# Nanobody edits against a ketosteroid isomerase homolog

The target is a ketosteroid isomerase homolog from Ohtaekwangia, possibly one domain of a longer protein.

Target sequence: MSTQDETQAINTLIDEYGKALNTADSQSIIDLYSDEGLFFPNHYRTINKHHLISKSGTFLKNNHFSIVFEIKDVVANGEFAFVQSTSTTTVRNLEEEKGVTKTSRDLFVLRKEQNLWKIYRYIFNDMHK

Starting nanobody: QVQLQESGGGLVQAGGSLRLSCAASGRTDDIVQMGWFRQAPGKEREFVAAVLLLIGFTYYADSVKGRFTISRDNAKNTVFLQMNSLKPEDTAVYYCAGRVPDPDSSSRSTTVYWGKGTQVTVSS

A model of the two together, with the target as the first chain:
């Protein structure tokens, strides 16, 4: 595959991940992660694919979760790729009067498995305003 | 049904610190968000801080940013509010709140449960 084809496939993966999160589609979220995939939430324990599967859909719906990724850089080499992005997340406030928005920067490590890109590691941290 | 119990309130001088705790019991696996509100005499209850429990997102009222920190004990159904650089204006009853999905609903409806509150008094 050309470098342009790999970059396009990687961009598509990130877009599908954002869509799956925004529609609380737990099965699509599961399918996008490697079986060995790990998620590193802020100030929380590392979450493996199994734990993420069991909790994600209900959590996303009940908090009115919304996220937008803006890809900043993509580097692919062999069976691995690295994606730098920023994300803007909105969730319902406890008062339910308005949403609460937070900006983060993201690092994805992707691994090509059976000719498909998968999320192998995903970490984010808060951006100072 | 979820029950919330606050602790750690008290009297402290301006510039001091207090740490509030909120222990949850009952259907705690269903709690999706926890947070703190406060109410001073003669004022409406106002938001202070909250955390999304699965992913650890935190957010704060502007009046407490940089001074207060919300956190969670991963092994326990407990959230904390660390209050530093306290001011007389922080004097209030502090309430814990927890958001829980409504049972038997396919909709996005939720119920917010409230603790009984703990008094924080900041003297000048």
């Amino acid at each position: 595959m050309s470098t342009q084809d790999e970059t396009q496939a990687i961009n598509t993966l990130i877009d599908e991940y954002g869509k799956a999160l925004n529609t609380a589609d737990s099965q699509s979220i599961i399918d996008l992660y490697s079986d060995e995939g790990l998620f590193f939430p802020n100030h929380y324990r590392t979450i493996n694919k199994h734990h993420l599967i069991s909790k994600s859909g209900t959590f996303l719906k009940n908090n009115h979760f919304s996220i937008v990724f803006e890809i900043k850089d993509v580097v692919a080499n062999g069976e691995f790729a690295f994606v730098q992005s920023t994300s803007t997340t909105t969730v319902r406030n406890l008062e339910e009067e308005k949403g609460v928005t937070k900006t983060s920067r993201d690092l994805f490590v992707l691994r090509k498995e059976q000719n498909l890109w998968k999320i192998y590691r995903y970490i984010f941290n808060d951006m100072h305003k | 049904q979820v029950q919330l119990q606050e602790s750690g309130g008290g009297l402290v001088q301006a510039g001091g610190s207090l740490r509030l705790s909120c222990a949850a019991s009952g259907r705690t696996d269903d709690i999706v968000q926890m947070g703190w509100f406060r109410q001073a005499p003669g004022k409406e209850r106002e938001f202070v801080a909250a955390v999304l429990l699965l992913i650890g997102f935190t957010y704060y009222a502007d009046s407490v940013k940089g001074r207060f920190t919300i956190s969670r004990d991963n092994a326990k159904n407990t959230v904390f509010l660390q209050m530093n650089s306290l001011k007389p204006e922080d004097t209030a009853v502090y309430y814990c709140a927890g958001r829980v999905p409504d049972p038997d609903s396919s909709s996005r409806s939720t119920t917010v449960y409230w603790g009984k509150g703990t008094q924080v008094t900041v003297s000048s």

The site combines a helical patch around target F59 and N63, a loop around Y44, and a strand-and-loop stretch from T89 to K102. The binder's CDR1 and CDR2 meet the helical patch, while CDR3 and the framework reach target L94 and its acidic neighbours. Residues are numbered sequentially along each chain, without an antibody scheme.

All structures and outcomes here are computed, and none has been checked by experiment. Each mutant is built on and compared with the reference, the best design up to that point.

## V32→I and L53→E

When you put V32→I and L53→E into the binder, predicted affinity rises, and this mutant becomes the reference. The longer I32 keeps valine's contacts with target F59 and N63 and also reaches N62. Binder position 53 only grazes target Y44 and F59 with either side chain. Fuller packing against the helical patch is a plausible cause, though the edits are not tested separately.

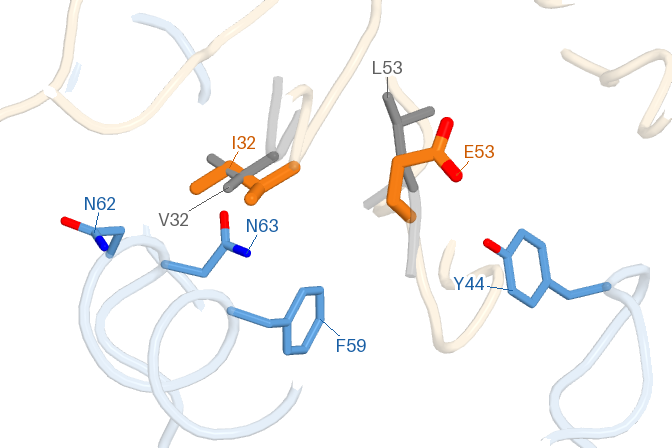
V32→I and L53→E, with old side chains gray, new ones orange, and target Y44, F59, N62 and N63 blue. Each close-up shows one of several predicted models, with close polar atoms joined by dashes; the discussion ignores those that don't recur across predictions.

## R108→E and V112→L

With R108→E and V112→L introduced, predicted affinity rises, and both edits are carried forward. In CDR3, R108 rests against target K61, a like charge, whereas E108 makes a backbone hydrogen bond to target R92. Binder L112 settles against target L94, which valine hardly reaches. Either the added hydrophobic contact or the change at position 108 could be responsible.

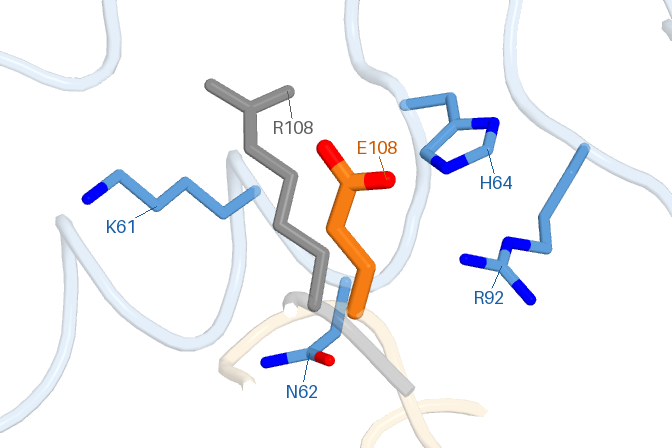
R108→E beside target K61, N62, H64 and R92.

## G56→Y and Y59→V

The G56→Y and Y59→V changes hurt predicted binding badly. In the reference, binder Y59 lies against target N93 and V100 and hydrogen-bonds to the L94 backbone, while binder G56 skims target N42. The mutant cannot be placed reliably, so the explanation is inferred: valine lacks tyrosine's reach and hydroxyl, and a ring at position 56 may crowd the target loop.

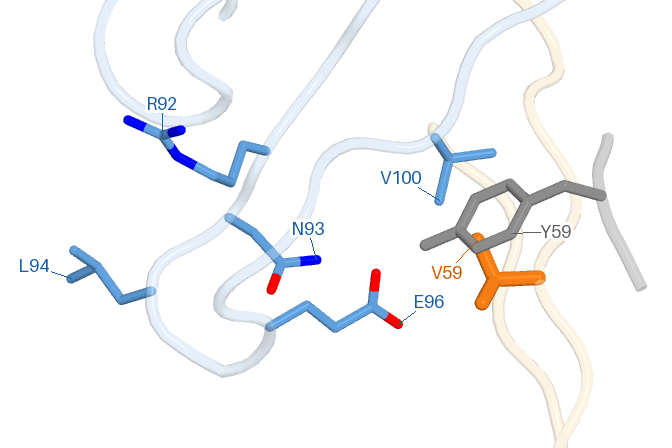
Y59→V beside target N93, L94 and V100.

## G56→A and F57→Y

For the mutant carrying G56→A and F57→Y, binding is expected to drop far below the reference. Binder F57 normally sits on the target strands at T89, V91 and K102, but no convincing complex emerges here. Only a methyl and a hydroxyl are added, which suggests little tolerance at one or both CDR2 positions.

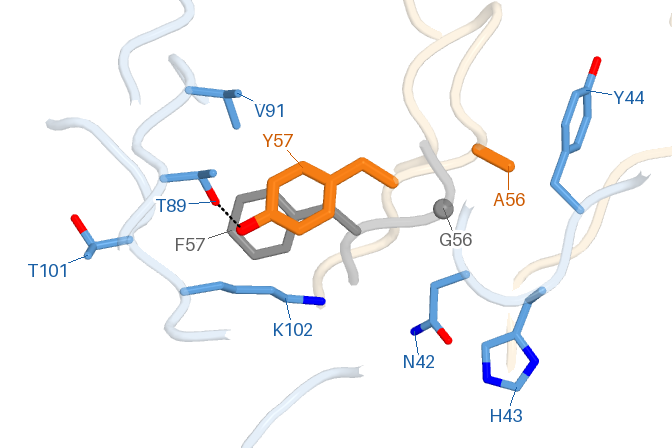
G56→A and F57→Y beside target N42, H43, T89, V91 and K102.

## D29→E and G56→T

When you put D29→E and G56→T into the binder, predicted affinity falls. Binder position 29 stays at the fringe, near target K55. T56 gains hydrogen bonds to the backbone of target N42 and H43, but binder I55 loses its backbone-to-backbone bond with N42. The new side chain may disturb a main-chain fit worth more than the bonds it adds.

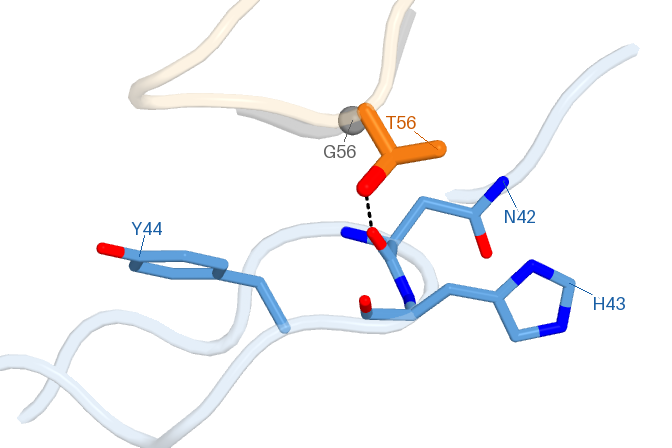
G56→T beside target N42, H43 and Y44.

## D29→T and S109→T

With D29→T and S109→T introduced, predicted affinity holds about steady, and the reference is unchanged. Before and after, binder positions 29 and 109 only brush target K55 and N62 respectively, which probably explains their tolerance.

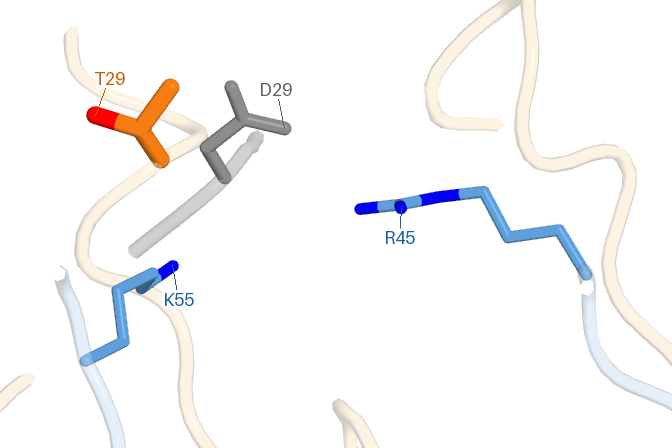
D29→T beside target R45 and K55.

## G56→S and S109→T

The G56→S and S109→T changes hurt modelled binding severely. Binder S56 presses against target N42 and H43, the backbone bond from binder I55 to N42 disappears again, and binder I32 loses target N63. T109 remains peripheral and was tolerated in the previous mutant, so replacing the glycine is the likelier cause.

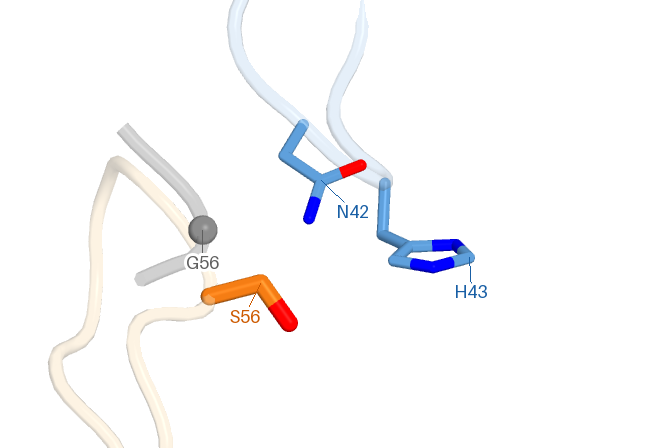
G56→S beside target N42 and H43.

## S107→G and L112→I

Once S107→G and L112→I are made, binding is expected to stay about level with the reference, and neither is kept. Binder G107 comes faintly into contact with target K61 and N62, and position 112 shifts from target L94 to E95. Binder R99 trades its salt bridge with target E96 for contact with R92 and a bond to the N93 backbone, so gains and losses may cancel.

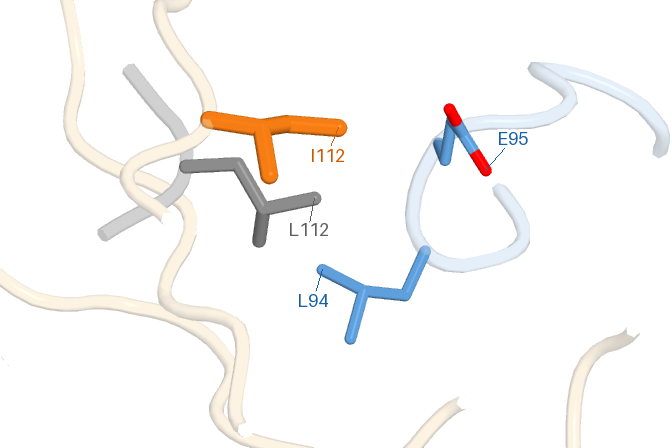
L112→I beside target L94 and E95.

## Q33→V and L112→V

When you put Q33→V and L112→V into the binder, predicted affinity falls steeply. Binder Q33 links two parts of the site by hydrogen-bonding to target N63 and the R92 backbone. V33 still touches target L94, but its side chain can make neither bond, and the shorter V112 loses L94. Both losses may contribute.

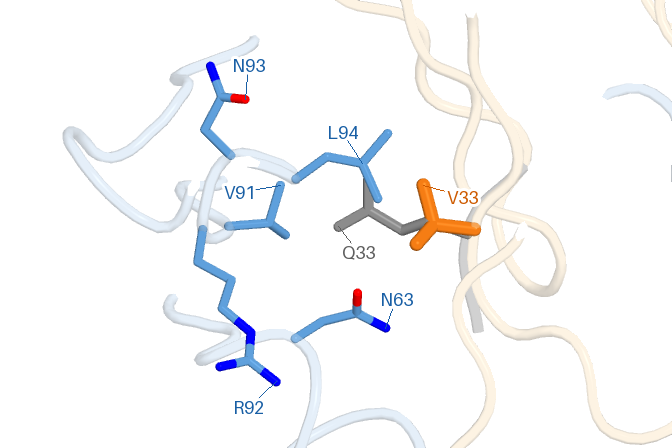
Q33→V beside target N63, R92 and L94.

## Q33→G and F57→Y

With Q33→G and F57→Y introduced, computed affinity falls sharply, and the binder finds no dependable position. Glycine removes the amide that bonds to target N63 and R92, while tyrosine adds a hydroxyl to the ring lying against target V91. As before, F57→Y has a partner edit, so its own cost is unknown.

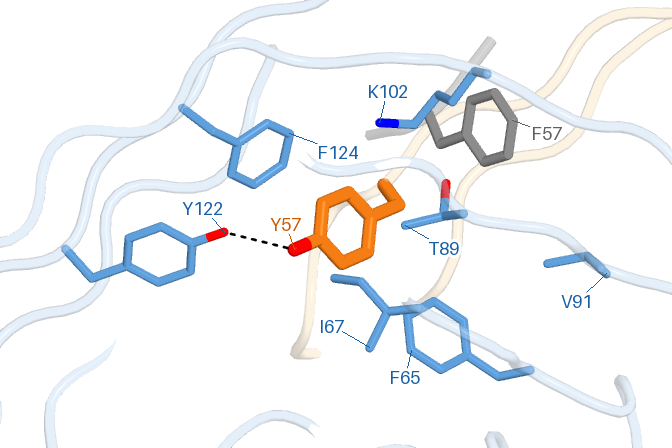
F57→Y beside target T89, V91, K102 and F124.

## F57→W and L112→F

The F57→W and L112→F changes hurt predicted binding. Both larger rings keep the old partners: target T89, V91 and K102 for W57, and target L94 for F112. Elsewhere, binder T110 loses a hydrogen bond to target E96. The extra bulk reaches nothing new and may nudge neighbouring residues out of place.

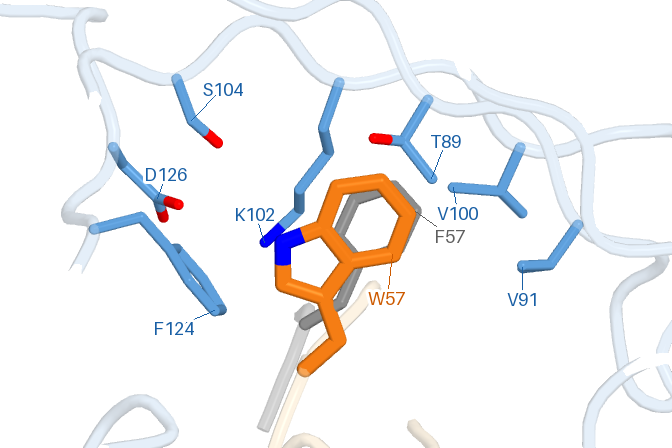
F57→W beside target T89, V91, K102 and F124.

## L52→Y and E53→T

For the mutant with L52→Y and E53→T, binding is expected to decrease relative to the reference. Binder Y52 keeps leucine's contacts with target F59 and V91, adding N63 and a bond to the R92 backbone, while position 53 stays marginal. However, binder I55 loses target F39, and binder T58 loses a hydrogen bond to target K102. Accommodating the ring may shift the rest of CDR2.

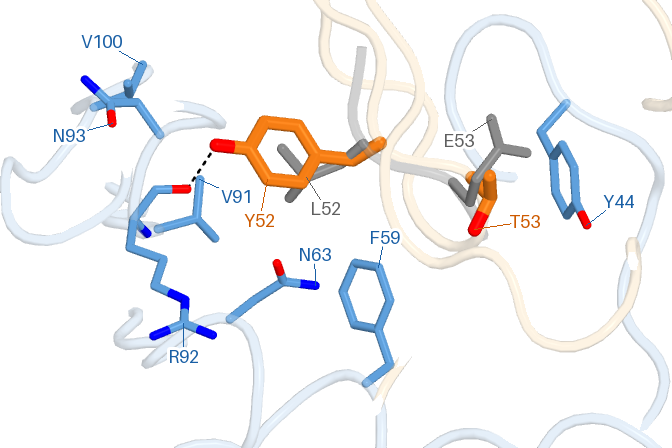
L52→Y and E53→T beside target Y44, F59, N63, V91 and R92.

## D30→E and A50→E

When you put D30→E and A50→E into the binder, predicted affinity falls. Binder position 30 makes no lasting contact in either form. A50 simply touches target L94, whereas E50 also meets N93 and bonds to the L94 backbone. Binder Y59 loses those same two interactions, suggesting that glutamate displaces it while bringing a charge next to a hydrophobic side chain.

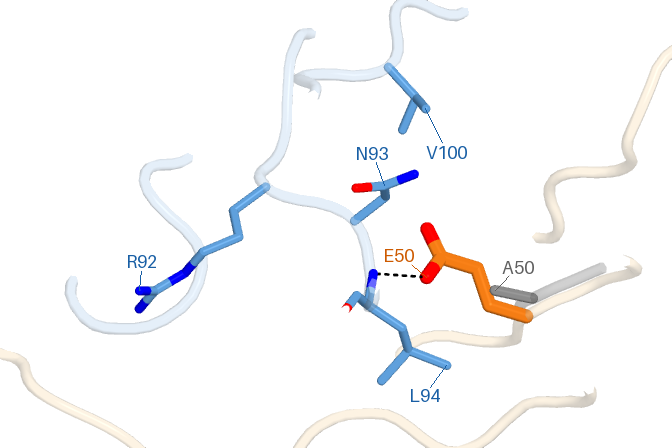
A50→E beside target R92, N93, L94 and V100.

## L52→D and E53→L

With L52→D and E53→L introduced, predicted affinity drops greatly, leaving no trustworthy model of the complex. Binder L52 lies against target F59 and V91, a nonpolar surface that offers little to compensate an aspartate for lost water. That is a likely cause, although the return to leucine at position 53 may contribute.

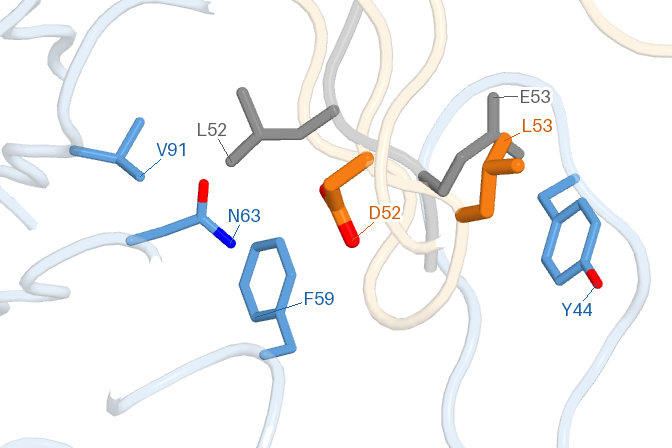
L52→D and E53→L beside target Y44, F59, N63 and V91.

## Q33→F and R99→K

The Q33→F and R99→K changes do heavy damage to predicted binding, and the mutant's placement is uncertain. Phenylalanine cannot supply the hydrogen bonds of binder Q33. Lysine keeps the charge of binder R99 but may be unable both to pair with target E96 and to bond to the L94 backbone, as arginine does. The two effects cannot be separated.

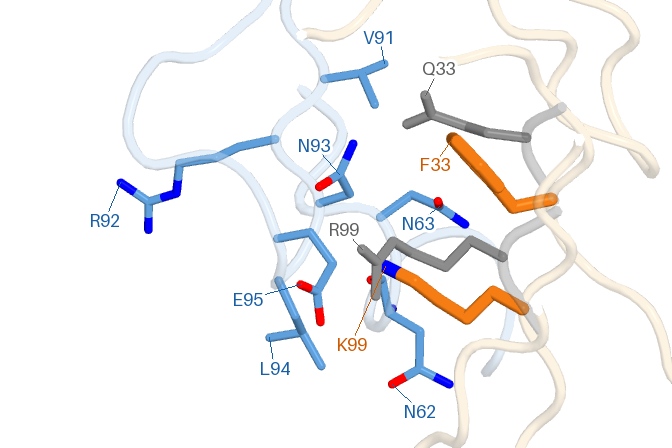
Q33→F and R99→K beside target N63, R92, L94 and E95.

## I55→V and S109→Y

Once I55→V and S109→Y are made, binding is expected to weaken relative to the reference. Binder V55 retains the backbone bond to target N42 and the contact with F59 but no longer reaches F39. Y109, like serine, only skims target N62. Binder R99 also loses its salt bridge to target E96, and binder T58 a bond to target K102, so the cost may lie partly away from the edits.

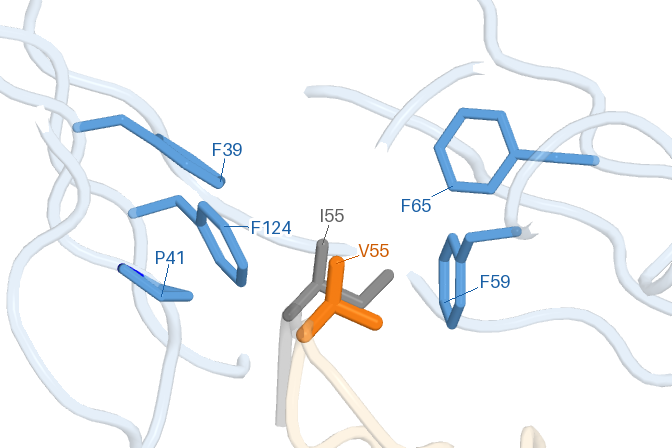
I55→V beside target F39, P41, F59 and F124.

## L52→V and E108→R

When you put L52→V and E108→R into the binder, predicted affinity rises, and this mutant becomes the reference. The smaller V52 stays against target F59 but lets go of V91. Binder position 108, back to its starting arginine, gives up the backbone bond to target R92 and lies loosely near K61, N62 and H64. Binder I55 also loses target F39. These changes are mostly losses and do not explain the improvement.

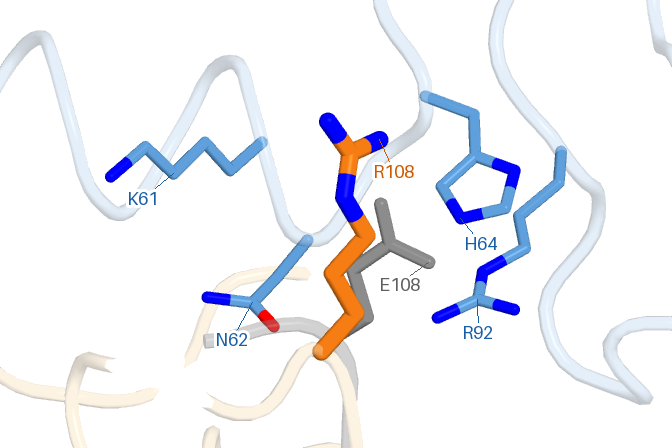
E108→R beside target K61, N62, H64 and R92.

## The resulting design

The best design carries V32→I, L52→V, L53→E and V112→L relative to the start. It is predicted to bind far better than the starting nanobody, with moderate confidence in the modelled interface.

Final sequence: QVQLQESGGGLVQAGGSLRLSCAASGRTDDIIQMGWFRQAPGKEREFVAAVVELIGFTYYADSVKGRFTISRDNAKNTVFLQMNSLKPEDTAVYYCAGRVPDPDSSSRSTTLYWGKGTQVTVSS

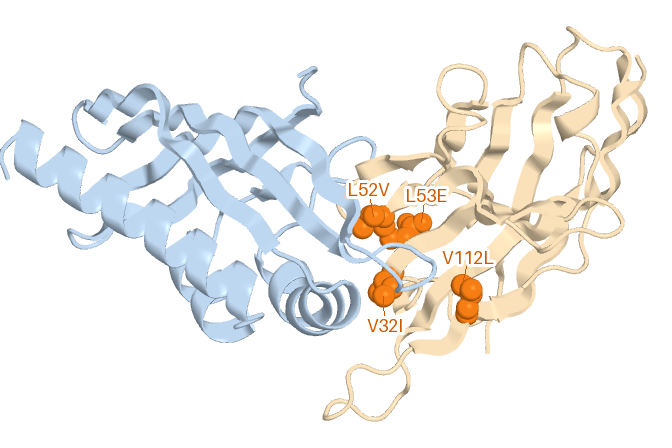
The whole final complex, with the target pale blue, the binder pale orange, and side chains that differ from the start as orange spheres.

## What this target wants from a binder

The predictions favor hydrophobic cover over target F59 and L94. Binder I32, V52, L54 and I55 surround the first, and binder F37, F47, A50 and L112 gather around the second. Moderate aliphatic side chains fare best at binder positions 32, 52, 55 and 112, with phenylalanine at 57 against the target strands.

They also favor polar groups that reach the target backbone. Binder Q33 bonds to the main chain of target R92 and L94 as well as to N63. Binder Y59 and R99 both bond to the target L94 backbone, and R99 pairs with target E96. Glycine at binder position 56 appears to let I55 meet the backbone of target N42, and every mutant replacing it fares worse.

Because the edits come in pairs, advice on single positions is inferred. The predictions disfavor replacing binder Q33, G56, Y59 or R99, placing an acid at 50 or 52, and putting larger rings at 52, 57 or 112. Peripheral binder positions 29 and 109 accept threonine without evident gain. New contacts tend not to pay off when they displace existing hydrogen bonds.